# Reading an antibody interface on phosphohistidine phosphatase

The surface this antibody Fv covers on a phosphohistidine phosphatase from the Bacteroidota/Chlorobiota group is made mostly of loops, edged by helix and strand. It mixes exposed hydrophobic side chains with charged and polar ones.

Target sequence: MKKLIIVRHSKSSWNDDSLLDFDRPLNKRGNEDGKKMSKLLKKYISSVDLLISSSSKRTRLTSSYFQKEIQFENSLFTKKLYHASSNEIIKKLNKIELKVDSVLLIGHNPGLTEFINKTTNINIFNLPTTGVLIINYEIKNWIELDCKVGKVELIKFPKEI

Starting antibody: VH: QVQLVQSGAEVKKPGASVKVSCKASGYTFTNPTINWVRQAPGQGLEWMGWINTNSGYTNYAQKVQGRVTMTADTSTSTAYMDLRSLRSDDTAVYYCARIIDTDDYYGLGVWGQGTTVTVSS VL: DIVMTQTPLSLSVTPGQPASISCKSSQSHPDLDLSGFLYWYLQKPGQPPQLLIYKGSNRFSGVPDRFSGSGSGTDFTLKISRVEAEDVGIYYCMQPLFLPVTFGQGTKVEIK

Here is the predicted structure of the unmutated complex.
């Protein structure tokens, strides 16, 4: 049994046109949602073996909210997850060591939405910013990830009020 | 002011194909997703699928999977819906629609005028 | 697929009187509801649908304040505080959260 937690980065700011996309920070809404959703996820899981994230500013800032609430044994930030396709996400996850049983992945759309729809028992239109899923795969090794349909245990999105 | 202008009405025989166009104007692309929705005479609304006009990523309703192809030409700001192997129950008004929210939550805020497709033997 | 069930399917209203339309969703996942993800449309005779309410309770630009949306969980309501002649048509609820995107079967509102 392997557990994968998927998080899309929080909402980013477009206020500074001089910044590269890679360097865009969170906006006010994004910071509020990051805090809210990390506290929500803590109610369901308190520790995770590996945090893996795109290395962009918005994914790093989003990860900081989850790192405050949830204990991670190890973390990895990589540009290989920056705007990764669903196939690139699968390939990255396939390389995770057998001893790792739980992973939280922070990334970008459309690759995250495609990945969820390809590998799980649900089909969503869009994973919104700071959207969170917990998925269980009945596999022994991460190399088997794309051989089985993941069962979604939890799906939570920030709500508009 | 954003507008979606669709191609004209079509009459087809069973087994033929139809290609409906949807041209966007007055539009600054912040979220380039175009949805297709149809409405049979006297019936409700049925979602057929959507296309991201920048990436070409598509998702189709299962009822039309295998018979529909959605494409886009960004140079002309035009989306297309090609429906093949037409049947009489494909008779409907076909709408294109654009979302109102740029990042997270998708409501269909701008609709084309509709294209009537009649399939009769 | 998420089934959206509207009640009533037809509604005849005296001008100036209130109207209320219910939309109830099926559940495909017990931990996620459609709160904040429900949309309401009006289709006037011979016209494409037009958006009234987005994200559960927000009125779209140009929509009169006599229209209001509410609800949570699986139960949602559109209210028209005072029905006017221009409000005639078919009202649809919609969820775009799970694919396929689904609409309610429609509620026809008539003046009488």

Every structure and binding effect here is computed, not measured. Residues are numbered sequentially along each chain, without an antibody numbering scheme. Each round makes one or two swaps in the running best, which begins as the starting antibody.

## Round 1

Up, down, or flat: where does predicted binding go with threonine in place of heavy-chain Asn35? Far down. The asparagine, in CDR-H1, only grazes target Phe125, and the variant cannot be placed reliably on the target. So faint a contact does not explain the loss, though the asparagine may help support the binding loops.

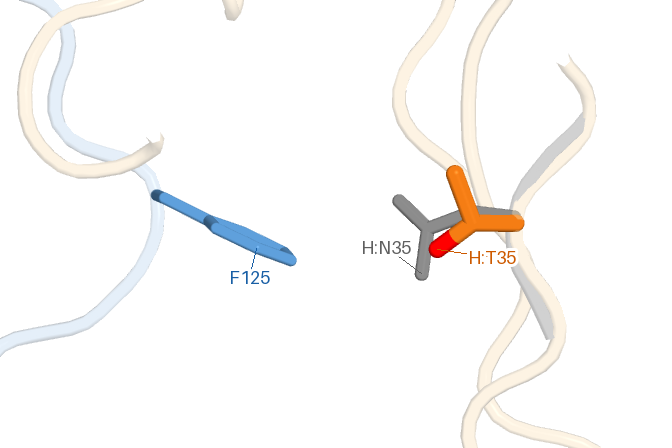
Threonine (orange) in place of heavy-chain Asn35 (gray), laid onto the earlier pose, with target Phe125 in blue. The close-ups each come from a single predicted structure, whose polar contacts are dashed; the text goes by what most predictions agree on, which may be fewer bonds.

## Round 2

How does a variant with threonine in place of heavy-chain Asp104 and leucine in place of heavy-chain Tyr106 stack up against the running best? Far behind it in predicted binding.

In CDR-H3, Asp104 makes a backbone hydrogen bond to target Asn126, while Tyr106 lies against target Phe125 and Asn126. After the swaps the pose shifts, with threonine meeting target Phe157 and leucine just reaching target Asn123. Losing the broad aromatic face may matter, but the two effects cannot be separated.

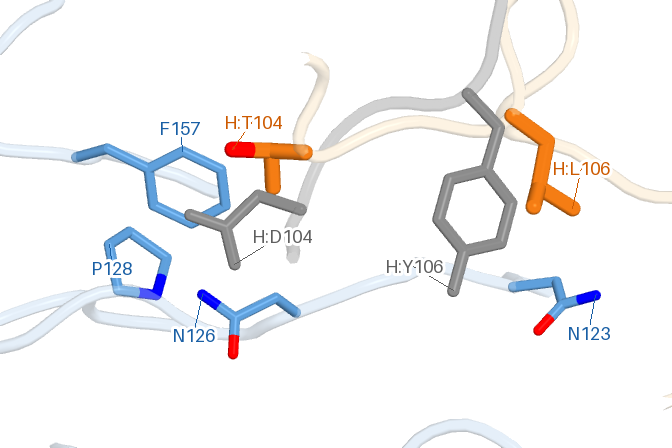
Threonine and leucine in place of heavy-chain Asp104 and Tyr106, with the old binder laid onto the new pose, near target Asn123, Asn126, Pro128 and Phe157.

## Round 3

Does glutamine in place of light-chain Gly36 weaken or strengthen the modelled association? It strengthens it, and the swap is carried forward.

This CDR-L1 position trades a glancing contact with target Glu160 for one with Lys159. Elsewhere, heavy-chain Asp104 gains a salt bridge to target Lys11 as heavy-chain Asp103 stops resting against that lysine. Replacing flexible glycine may steady the loop, since the local contact explains little.

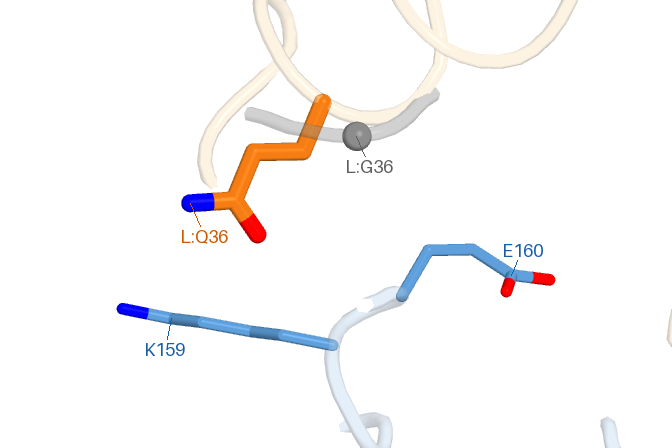
Glutamine in place of light-chain Gly36, beside target Lys159 and Glu160.

## Round 4

Is predicted binding up, down, or flat with leucine in place of heavy-chain Thr53? Up, so the leucine joins the running best. Neither residue keeps a steady contact with the target from this CDR-H2 position. Heavy-chain Asp103 gains a salt bridge, a backbone hydrogen bond and packing with target Arg29, so the benefit is presumably indirect.

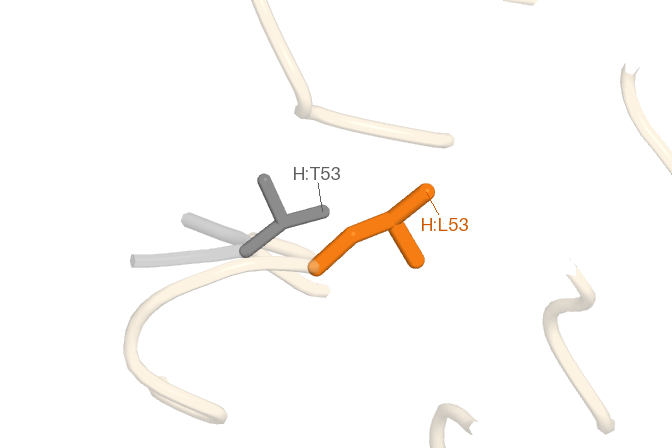
Leucine in place of heavy-chain Thr53, with no target residue near enough to draw.

## Round 5

With phenylalanine in place of heavy-chain Ile99 and asparagine in place of light-chain Asp31, how does computed binding compare with the running best? It falls far behind.

Ile99, in CDR-H3, sits against target Phe125. Asp31, in CDR-L1, lies along the target strand from Leu154 to Lys156, making hydrogen bonds that involve backbone atoms. The variant has no trustworthy pose, so crowding by the ring and loss of the charge both remain guesses.

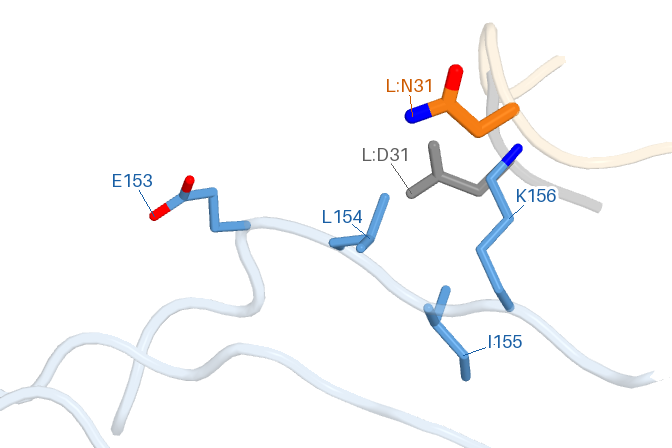
Asparagine in place of light-chain Asp31, laid onto the earlier pose, beside target Glu153 through Lys156.

## Round 6

Is tyrosine in place of light-chain Phe98 expected to weaken or strengthen the association? To weaken it greatly.

The CDR-L3 phenylalanine rests on target Ile124, whereas tyrosine only skims Ile124 and Asn123. Heavy-chain hydrogen bonds to target Arg29 and Asn126 also disappear. Tyrosine adds just a hydroxyl, which suggests that a polar tip suits this hydrophobic spot poorly.

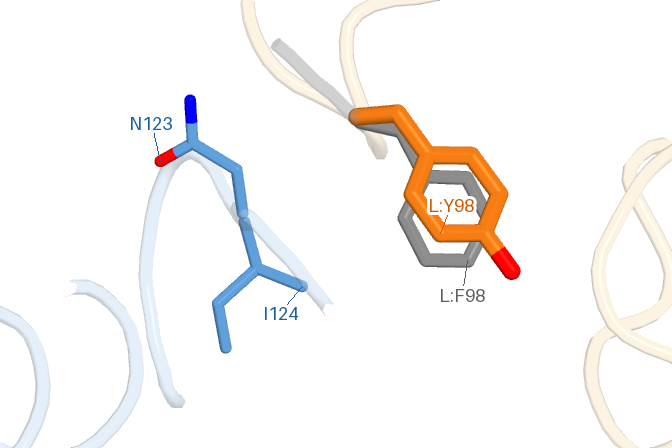
Tyrosine in place of light-chain Phe98, near target Asn123 and Ile124.

## Round 7

Up, down, or flat: what happens to modelled binding with valine in place of heavy-chain Asp104? It goes down.

In the running best, this aspartate forms salt bridges with target Arg8, Lys11 and Arg29, and hydrogen bonds with Asn126 and Thr129. Valine merely brushes Lys11. A nonpolar side chain cannot pair with that cluster of positive charges, which probably accounts for the decline.

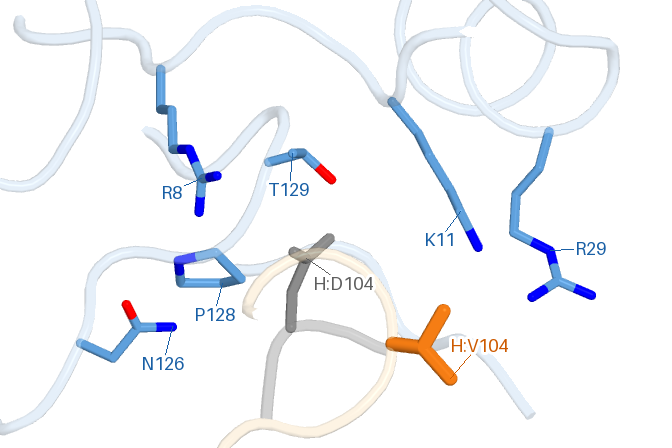
Valine in place of heavy-chain Asp104, among target Arg8, Lys11, Arg29, Asn126, Pro128 and Thr129.

## Round 8

Where does a variant with tyrosine in place of heavy-chain Asn35 and glutamate in place of light-chain Asp31 stand against the running best? Behind it in predicted binding.

The pose shifts, and tyrosine packs against target Phe125 and hydrogen bonds to Asn123. Glutamate keeps contact with target Leu154 but loses the aspartate's hold on Ile155 and Lys156. The longer acid may fit that strand badly, although either swap could be responsible.

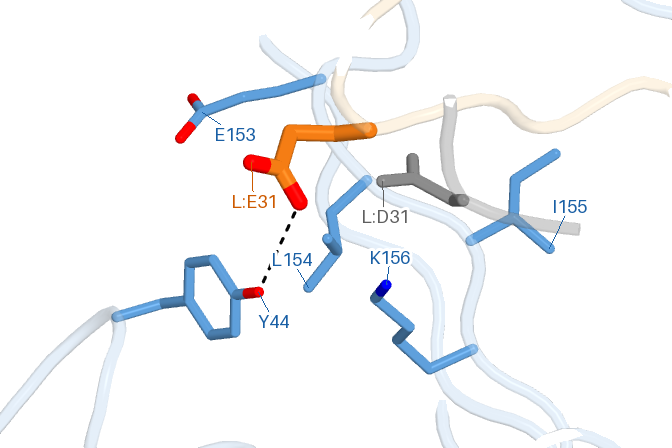
Glutamate in place of light-chain Asp31, with target Tyr44 and Glu153 through Lys156.

## Round 9

Does valine in place of light-chain Pro96 weaken or strengthen the computed association? It does neither, and proline stays. Both residues press on target Phe125 from CDR-L3, so one compact nonpolar side chain seems able to replace the other. Heavy-chain Asp103 lets go of target Arg29 with no net cost, hinting that this pairing is dispensable.

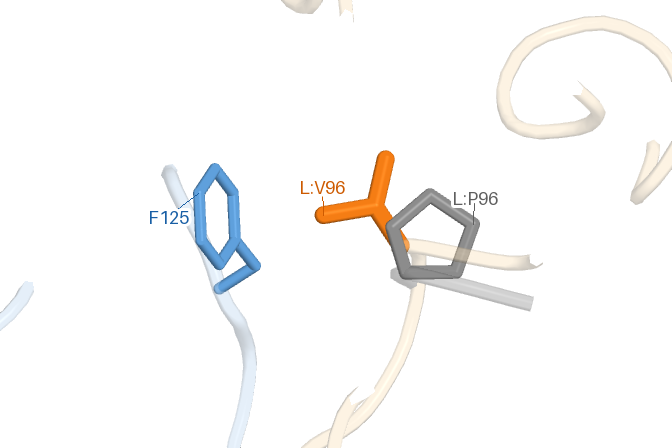
Valine in place of light-chain Pro96, next to target Phe125.

## Round 10

With serine in place of heavy-chain Asp104, is predicted binding up, down, or flat? Down. Serine holds no lasting target contact, and a new salt bridge from heavy-chain Asp101 to target Lys11 apparently does not compensate. Polar serine and nonpolar valine both fall short, which points to the negative charge as the useful feature.

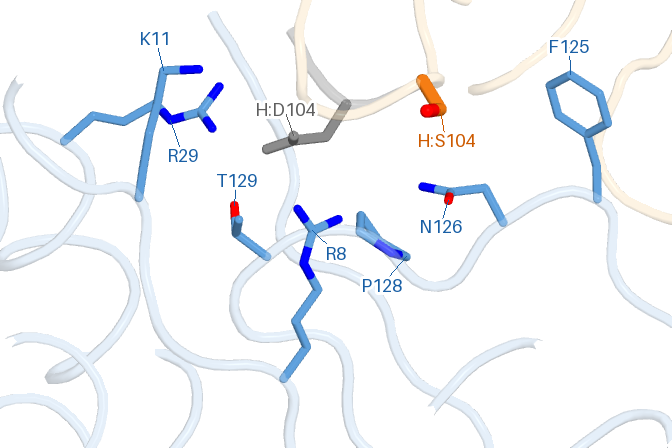
Serine in place of heavy-chain Asp104, with target residues including Arg8, Lys11, Arg29 and Asn126.

## Round 11

How does a variant with threonine in place of heavy-chain Asn59 and tyrosine in place of heavy-chain Asp103 measure up to the running best? Its modelled binding trails far behind.

The CDR-H2 swap at position 59 removes only a faint contact with target Asn123. Tyrosine, in CDR-H3, gives up salt bridges to target Lys11 and Arg29 and scarcely reaches Lys11. Lost charge is a plausible cause, though this pair of swaps cannot establish it.

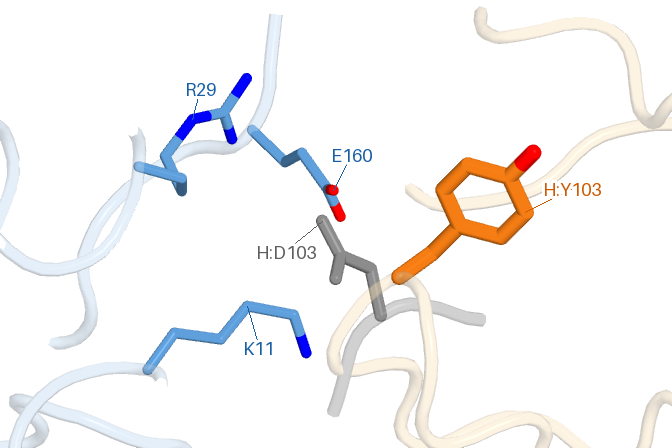
Tyrosine in place of heavy-chain Asp103, near target Lys11, Arg29 and Glu160.

## Round 12

Does tryptophan in place of light-chain Phe98 loosen or tighten the predicted association? Neither, so phenylalanine remains. The larger ring keeps target Ile124 and also reaches Ile122 and Ile155, without a net gain. Since extra bulk is tolerated, tyrosine's trouble in round 6 more likely comes from its hydroxyl than its size.

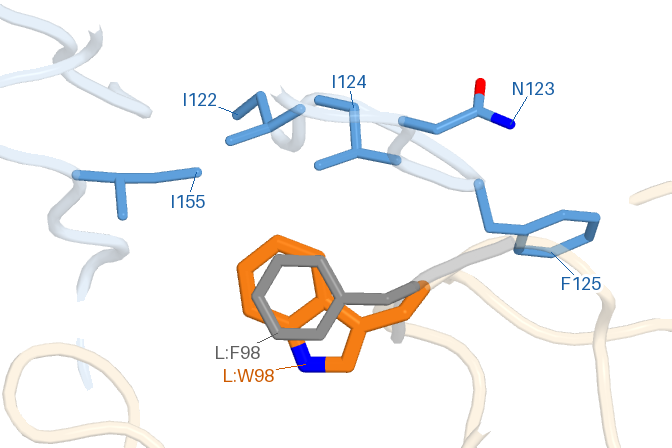
Tryptophan in place of light-chain Phe98, with target Ile122 through Phe125 and Ile155.

## Round 13

Up, down, or flat: how does computed binding respond to threonine in place of heavy-chain Asn59 and leucine in place of heavy-chain Ile99? It goes up, and both swaps are kept.

Threonine again drops the faint contact with target Asn123, while leucine preserves the packing on Phe125. Heavy-chain Asn52 gains a hydrogen bond to target Glu114, and heavy-chain Asp101 gains a salt bridge to target Arg8 and a hydrogen bond to Asn109. Heavy-chain Asp103 releases target Arg29. The loops may be settling differently, but neither swap can be credited alone.

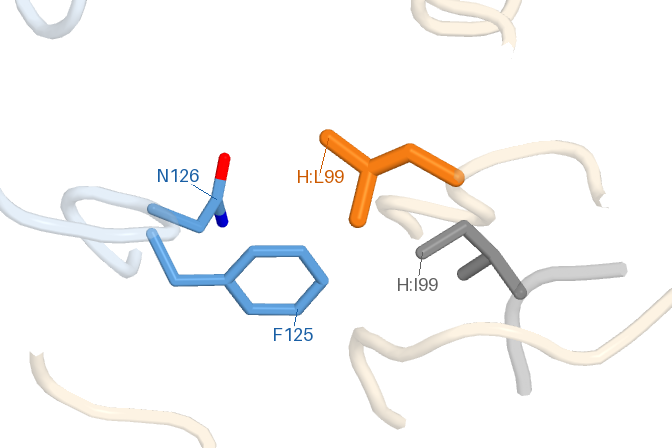
Leucine in place of heavy-chain Ile99, beside target Phe125 and Asn126.

## Round 14

How does methionine in place of heavy-chain Trp50 stack up against the running best? Roughly level in predicted binding, and tryptophan is retained. Both side chains lean on target Phe125 from CDR-H2, suggesting that hydrophobic contact matters more here than an aromatic ring.

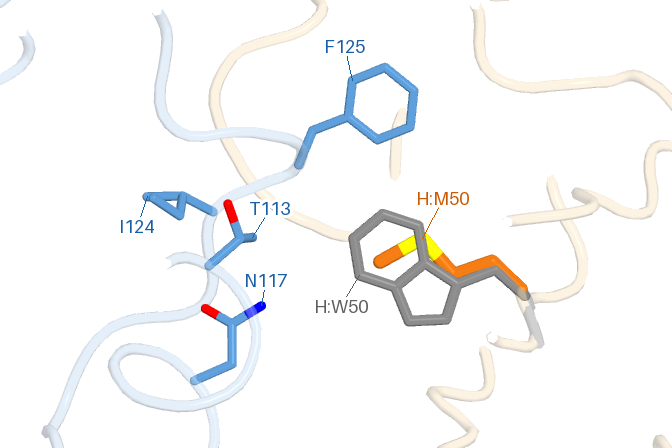
Methionine in place of heavy-chain Trp50, with target Thr113, Asn117, Ile124 and Phe125.

## What the predictions favor

The overall best is the round 13 design, with light-chain Gln36 and heavy-chain Leu53, Thr59 and Leu99. Its predicted binding is far better than that of the starting antibody.

Final sequence: VH: QVQLVQSGAEVKKPGASVKVSCKASGYTFTNPTINWVRQAPGQGLEWMGWINLNSGYTTYAQKVQGRVTMTADTSTSTAYMDLRSLRSDDTAVYYCARLIDTDDYYGLGVWGQGTTVTVSS VL: DIVMTQTPLSLSVTPGQPASISCKSSQSHPDLDLSQFLYWYLQKPGQPPQLLIYKGSNRFSGVPDRFSGSGSGTDFTLKISRVEAEDVGIYYCMQPLFLPVTFGQGTKVEIK

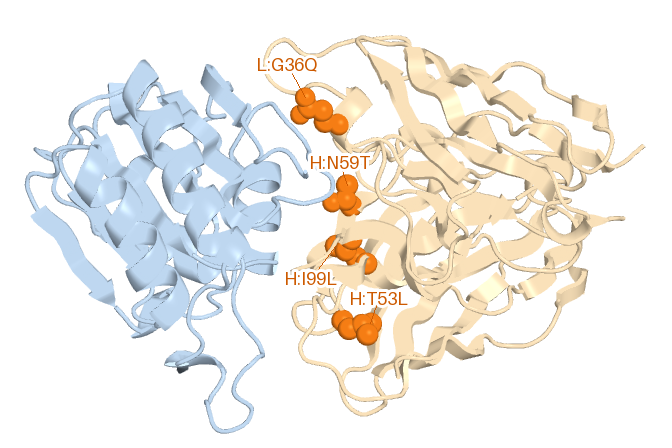
The final complex, with the target pale blue, the binder pale orange and side chains that differ from the start as orange spheres.

The predictions favor a hydrophobic enclosure for target Phe125, built from heavy-chain Trp50, Leu99, Tyr106 and Leu108 and light-chain Pro96, Leu99 and Val101. Methionine at heavy-chain 50 or valine at light-chain 96 serves about equally well. Alongside, light-chain Leu97 and Leu99 pair backbone to backbone with target Phe125 and Asn123, and light-chain 98 suits phenylalanine or tryptophan against target Ile124.

Around that core, the models favor aspartates. Heavy-chain Asp101 and Asp103 meet target Arg8 and Lys11, and light-chain Asp31 holds the target strand at Ile155 and Lys156. Heavy-chain Asp104 outperforms the replacements tried, although it is not a main contact in the final model. Light-chain Gln36 and heavy-chain Leu53 are favored despite little or no direct contact.

The predictions argue against removing negative charge from CDR-H3, adding a hydroxyl to light-chain Phe98, or putting threonine in place of heavy-chain Asn35.